Client: Which surface of the target does this minibinder cover? The target is a ferredoxin from Actinomycetes.

Target sequence: MPYVIAGPCIDVMDKSCIEECPVDCIYEGERKLYINAKECIDCGACEPVCPVEAISQDRRVAEEEEGHVDDNRHFFTETLPGRDEPLGTPGGAHKTGPIGVDTPFVSGL

Starting binder sequence: SLLREVERMLRIVEREMERNLREMERMRREVDRMGPFPGRKEMKHEIKEAFKPILMFLKEIRENLEEIREALRRQ

Co-folded model of the target and the binder:
């Protein structure tokens, strides 16, 4: 049901999707953007503006990109490199600013 | 039936979400029509923040109703 950002975003990070998100649930890593599934309202406004077509509903993610479904969640639920605790549900990307680090999954790609 | 009533409630919630999204967008476009001024970006952000609580609340209701619908479908 929620939307997910997959591999085509890596090293592109266009950010048009951030402008379109009404709840600011799209967060900036180092190489990739991540959607907070708990904050996402499933409006789909982010999907058509992505120039590399990296965004889709989690059920519609291509088979070769399925690892990103869990990884988008792990960005918020697991402690990222250089931090002391998970991000959780920060309440908006405007509040945090860029996170500036990726999950280990994305870093190894 | 109870299932039919839950499905009606889901449609109401989805319409309310869509209505609030459209209202938010209208307000943000109105700020754009005022032309450039200091604080324009901040005002547009404040509009999004004003709608965020109702949008998040409606999301929670929708998720709860979807769980009830699934439970009823398994009966």
């Amino acid at each position: 049901m929620p939307y997910v950002i997959a591999g085509p975003c890596i090293d592109v990070m266009d950010k048009s999707c951030i402008e379109e998100c009404p709840v600011d649930c799209i967060y900036e890593g180092e190489r990739k953007l991540y959607i907070n599934a708990k904050e996402c309202i499933d409006c789909g406004a982010c999907e058509p503006v992505c120039p590399v077509e990296a965004i889709s509903q989690d059920r519609r993610v291509a088979e070769e990109e399925e690892g990103h479904v869990d990884d988008n969640r792990h960005f918020f639920t697991e402690t990222l490199p250089g931090r002391d605790e998970p991000l959780g549900t920060p309440g908006g990307a405007h509040k945090t600013g860029p996170i500036g680090v990726d999950t280990p999954f994305v870093s190894g790609l | 039936s109870l299932l039919r009533e839950v499905e009606r409630m889901l449609r109401i919630v989805e319409r309310e979400m869509e209505r609030n999204l459209r209202e938010m967008e209208r307000m943000r476009r109105e700020v754009d029509r005022m032309g450039p001024f200091p604080g324009r970006k901040e005002m547009k952000h404040e509009i999004k923040e004003a709608f965020k609580p109702i949008l998040m609340f409606l999301k929670e209701i929708r998720e709860n109703l979807e769980e009830i619908r699934e439970a009823l479908r398994r009966q």

Consultant: It covers a patch made mostly of loops, where the target's nonpolar P22, V23 and I41 lie among the acidic D24, E39 and D42. The 75-residue binder lays two helices across it, with helix 2 supplying most of the contacts. All structures and outcomes here are computed rather than measured, so every verdict on binding is a prediction.

Client: Would H45->S with K59->I help or hurt the interaction?

Consultant: Hurt, by prediction, so the starting design stays. Both sit on helix 2, where H45 rests against the target's H94 and K59 lies along its E39, C40 and I41. The variant can't be placed reliably, so its contacts are unknown. Losing those supports may be the cause, but neither mutation can be singled out.

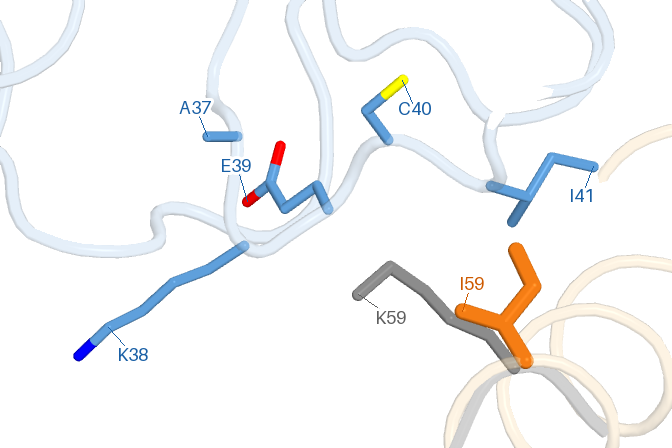
K59->I, with the variant laid onto the earlier pose near target residues E39, C40 and I41, showing the old side chain in gray, the new in orange and the target in blue. Each close-up shows one of several predicted models, with close polar atoms joined by dashes; the description keeps to bonds found in a majority of the models.

Client: What do E25->F and K41->S do to the strength of the complex?

Consultant: They strengthen it in the model, and both carry forward. On helix 1, E25 has no lasting contact, whereas F25 sits against the target's A45. Binder position 41, on helix 2, engages nothing either way. Trading a negative charge for a nonpolar ring beside an acidic surface is the likelier explanation, though it isn't isolated.

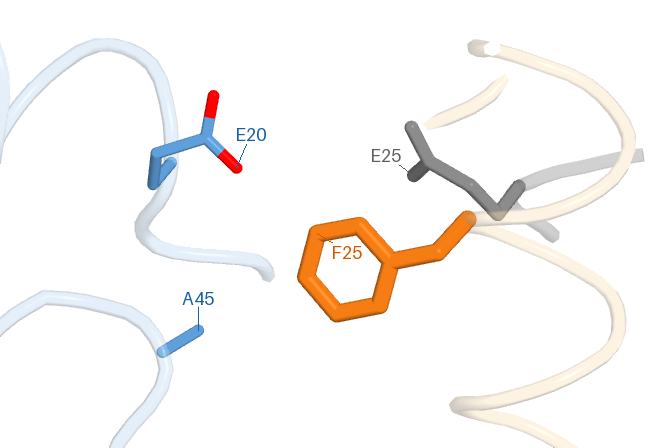
E25->F beside the target's E20 and A45.

Client: Quick question: does R28->F make it bind better?

Consultant: Yes, predicted binding goes up, making this the best design so far. R28, on helix 1, forms a salt bridge and a backbone hydrogen bond with the target's E19. F28 gives those up to lie against the target's E20, while the binder's K44 settles against E19. Covering the carbon portion of a glutamate may be worth more here than polar bonds that compete with water.

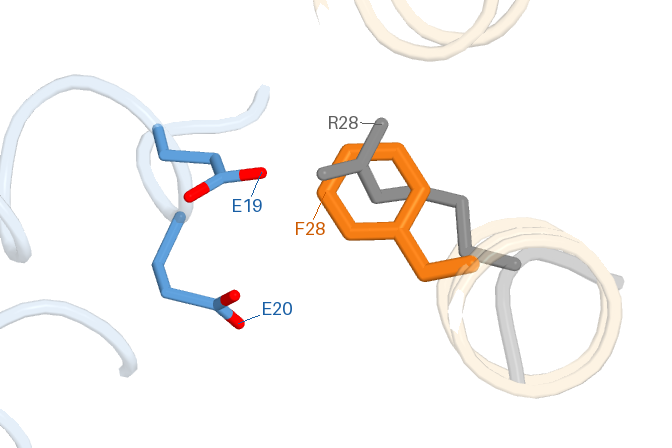
R28->F beside the target's E19 and E20.

Client: Would R40->W help or hurt?

Consultant: It is predicted to hurt, so R40 stays. Neither side chain at this helix 2 position holds a steady contact with the target, but the binder's L21 loses touch with the target's C43. That suggests an indirect effect, whose route is unclear.

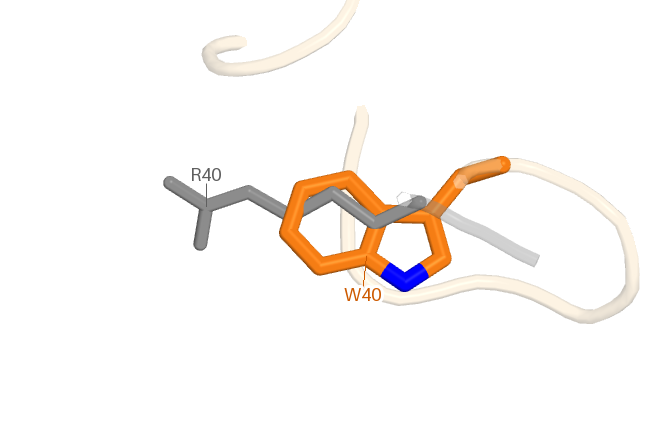
R40->W, with no target residue close enough to draw.

Client: What do F28->E and K59->R do to the complex?

Consultant: They weaken it greatly in the prediction, and both are dropped. E28 loses the ring's contact with the target's E20 and brings negative charge toward an acidic stretch. R59 still lies along the target's E39 and I41, but leaves C40 and swaps a backbone hydrogen bond to K38 for bonds to E39 and G91. The binder shifts, its K44 parting from target E19 and its H45 from target H94. Either mutation could contribute.

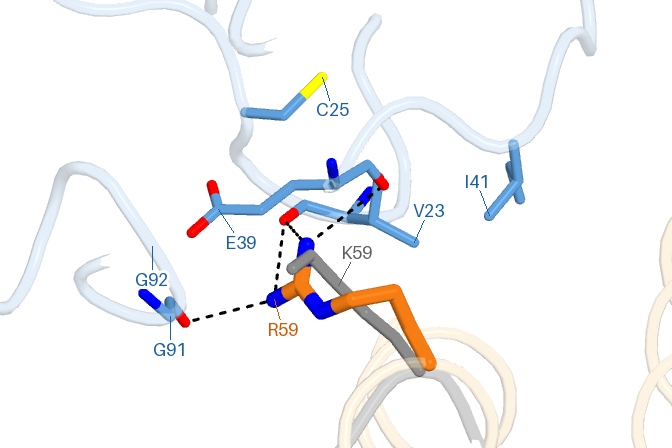
K59->R, with the old binder laid onto the new pose near the target's E39, I41 and G91.

Client: Do R29->K and E49->R make it bind better?

Consultant: No, predicted binding stays about the same, and neither is kept. On helix 1, K29 loses the salt bridge that R29 makes with the target's E20. On helix 2, R49 removes a negative charge near the target's D24 but finds no partner. A loss and a gain may cancel, or both may matter little.

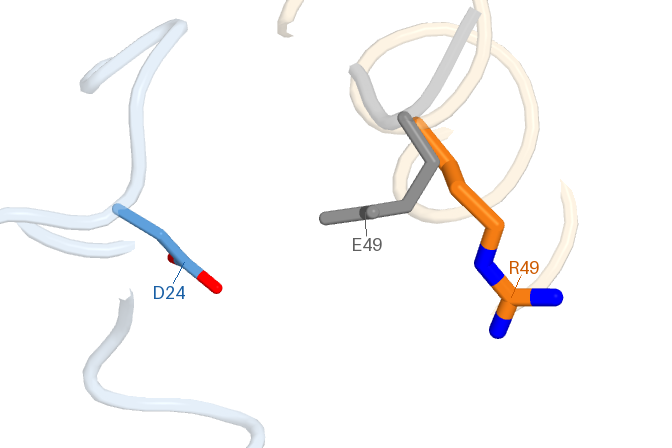
E49->R near the target's D24.

Client: Would P38->E help or hurt the interaction?

Consultant: Neither, really, according to the model, so P38 stays. It lies in the loop between the binder's helices, where neither proline nor glutamate engages the target.

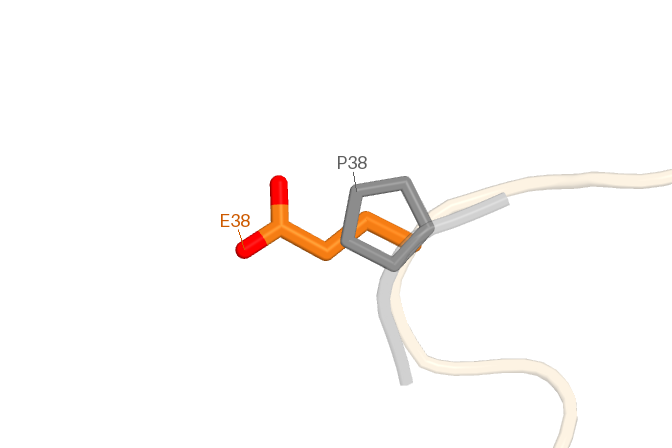
P38->E, with no target residue near enough to show.

Client: What do R29->N and K52->M do to the strength of the complex?

Consultant: They are expected to weaken it sharply, so neither carries forward. N29 loses the salt bridge to the target's E20. On helix 2, M52 keeps lysine's contact with target V23 and reaches H94, but cannot donate its hydrogen bond to the G91 backbone. The binder's K44 also stops resting on target E19. Since the design with K29 loses the same bridge at no evident cost, I suspect K52->M, although both comparisons involve paired mutations.

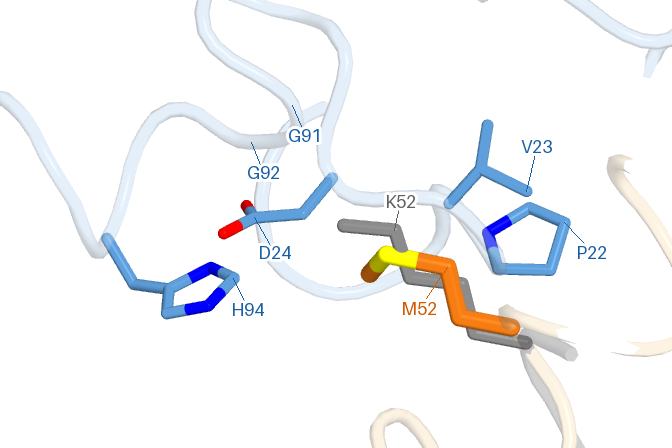
K52->M among the target's V23, G91 and H94.

Client: Do M24->V and E30->Q make it bind the target better?

Consultant: Yes, modelled binding improves, and this becomes the best design so far. Both are on helix 1. M24 presses against the target's P22, which V24 only grazes, and position 30 has no steady contact either way. Meanwhile, binder K48 gains contact with target P22, binder L55 meets target V23, and binder E49 is no longer close to target D24. The smaller side chain may let helix 2 seat better, though this pair alone can't assign credit.

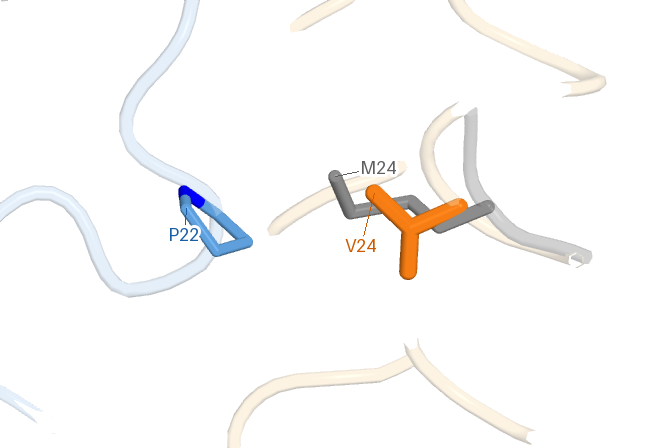
M24->V beside the target's P22.

Client: Would R40->W with I54->T help or hurt?

Consultant: Hurt badly, the prediction says, and both are discarded. R40 just brushes the target's E19, and W40 loses even that. Position 54, also on helix 2, makes no stable contact before or after. Over on helix 1, F25 moves from target A45 to E20, while F28 and R29 lose their hold on E20. That rearrangement plausibly accounts for the drop.

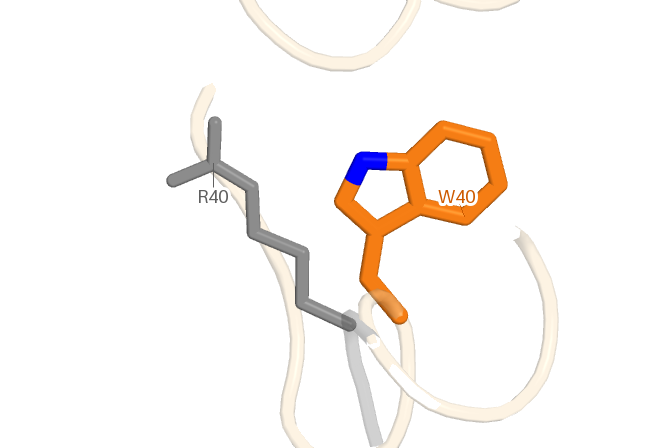
R40->W, with the old binder laid onto the new pose and no target residue within drawing range.

Client: What does I47->V do to the complex?

Consultant: Nothing notable is predicted, so I47 stays. This trims one carbon from a helix 2 side chain that has no persistent contact with the target in either form.

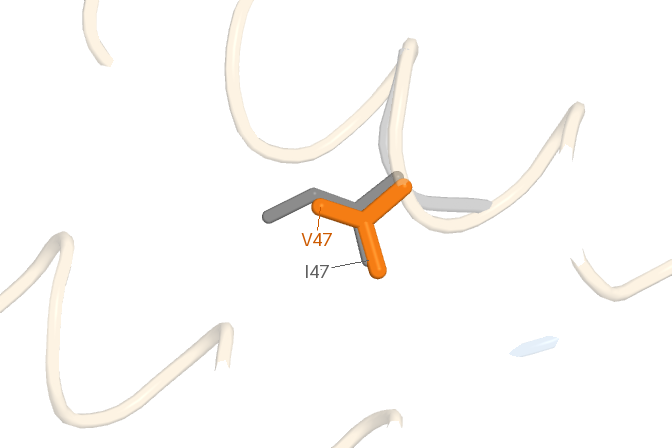
I47->V, with no target residue close enough to appear.

Client: Quick question: do I12->M and E70->D improve binding?

Consultant: No, computed binding is about level, and neither is adopted. Position 12 on helix 1 and position 70 on helix 2 don't engage the target, and each keeps its general chemistry.

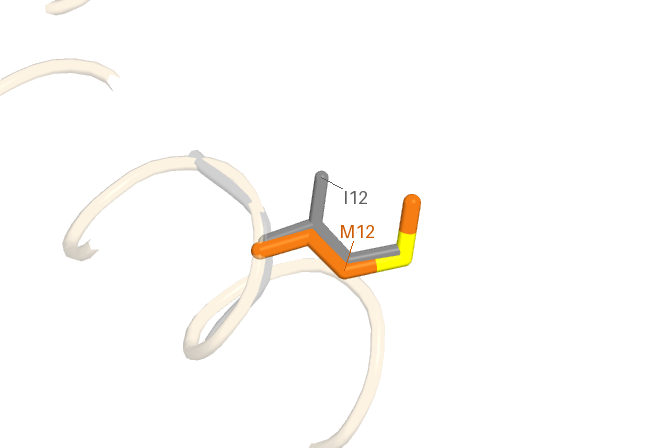
I12->M, with no target residue near enough to draw.

Client: Would R40->W with N64->R help or hurt?

Consultant: Hurt, by a large predicted margin, so the best design so far stands. Beforehand, R40 skims the target's E19 and N64, on helix 2, has no regular partner on the target. The variant has no trustworthy placement, so contacts can't explain the drop. Tryptophan at 40 is, however, common to three poorer designs.

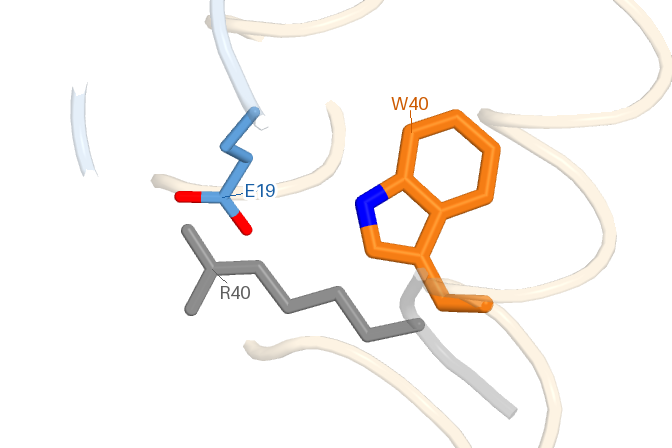
R40->W, with the variant laid onto the earlier pose near the target's E19.

Client: What do P38->E and I54->T do to the strength of the complex?

Consultant: Nothing much in the model, and neither is kept. Neither the loop position nor the helix 2 position holds on to the target, before or after. That T54 is tolerated here suggests the earlier drop with it comes from W40 or from their combination.

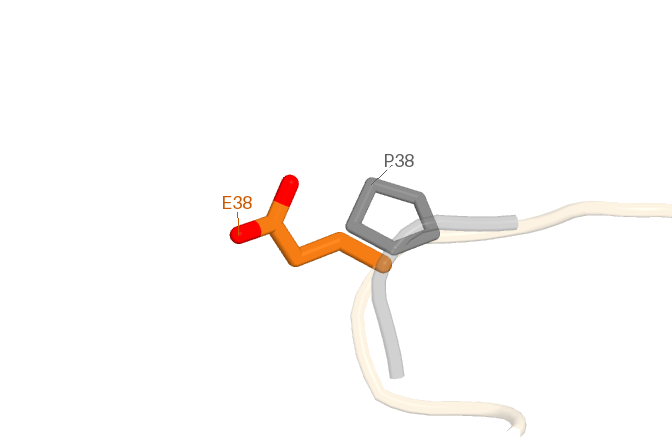
P38->E, with no target residue within drawing range.

Client: Does V24->M make it bind better?

Consultant: No, it is predicted to bind worse, so V24 stays. Methionine restores fuller contact with the target's P22, but binder L55 loses target V23, and binder E49 again approaches the like-charged target D24. Because Q30 remains, this isolates position 24 and favors valine. More contact at one residue apparently costs a better fit elsewhere.

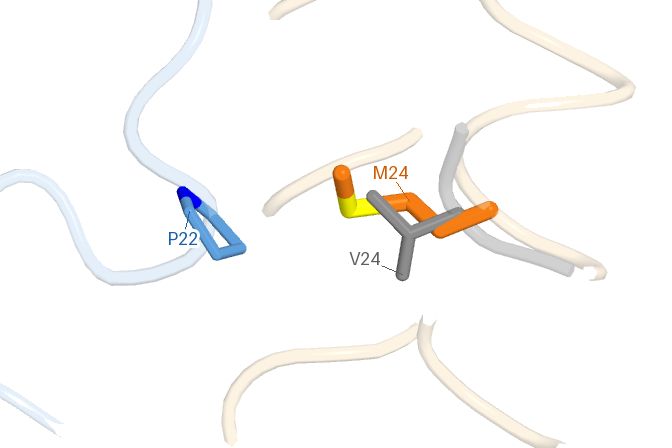
V24->M beside the target's P22.

Client: Would L3->I with N64->R help or hurt?

Consultant: Neither, really, as modelled, so both are left out. Position 3, early in helix 1, and position 64 form no lasting target contacts. R64 seems harmless here, which again casts suspicion on W40 in their shared design.

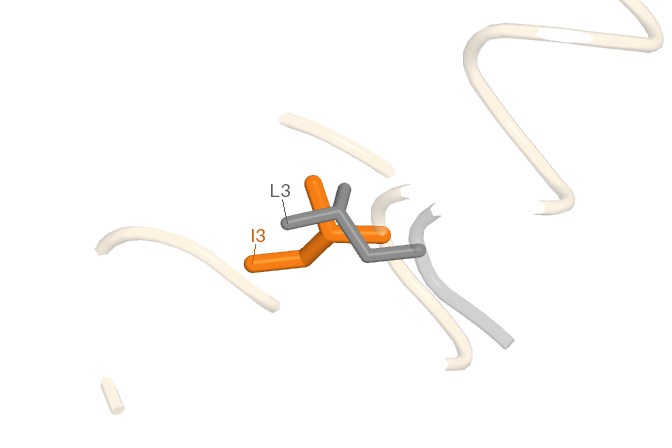
L3->I, with no target residue close enough to show.

Client: Which design comes out best overall?

Consultant: The one carrying M24->V, E25->F, R28->F, E30->Q and K41->S. Its predicted binding is far better than the starting design's, and its interface is modelled with confidence.

Final sequence: SLLREVERMLRIVEREMERNLREVFRMFRQVDRMGPFPGRSEMKHEIKEAFKPILMFLKEIRENLEEIREALRRQ

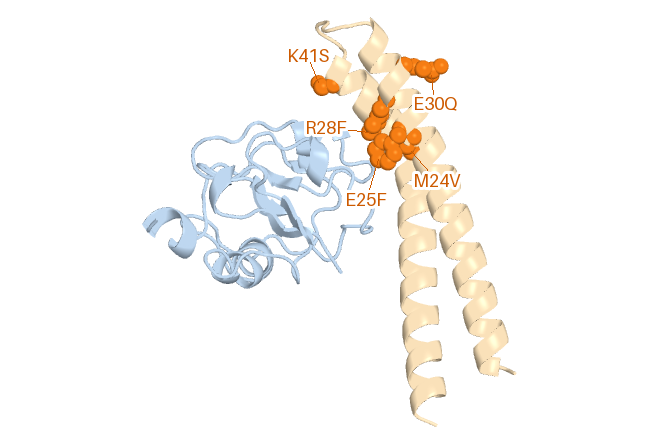
The whole final complex, with the target in pale blue, the binder in pale orange and the side chains that differ from the start as orange spheres.

Client: So what does this target want from a binder?

Consultant: The predictions favor a nonpolar center bordered by positive charges. The binder's L21, L55 and M56 cover the target's P22, V23 and I41 between them. Aromatic rings extend that cover, with F25 on target P22 and A45 and F28 on target E20, while position 24 does better with compact valine than with methionine.

Around the center, long basic side chains meet acids and backbone oxygens. Binder R29 pairs with target E20, binder K44 with E19 and E20, and binder R62 with D42. The binder's K48, K52 and K59 each lie against the target and hydrogen bond to its backbone, and its H45 meets target H94. Support for these comes from modelled contacts and, for some, paired mutations, so their individual worth is uncertain.

The predictions argue against tryptophan at binder position 40, and against the combinations that replace K52 or K59, including the one that puts glutamate at 28 near the target's acids. The substitutions at 3, 12, 38, 47 and 70, which don't engage the target, offer no expected gain.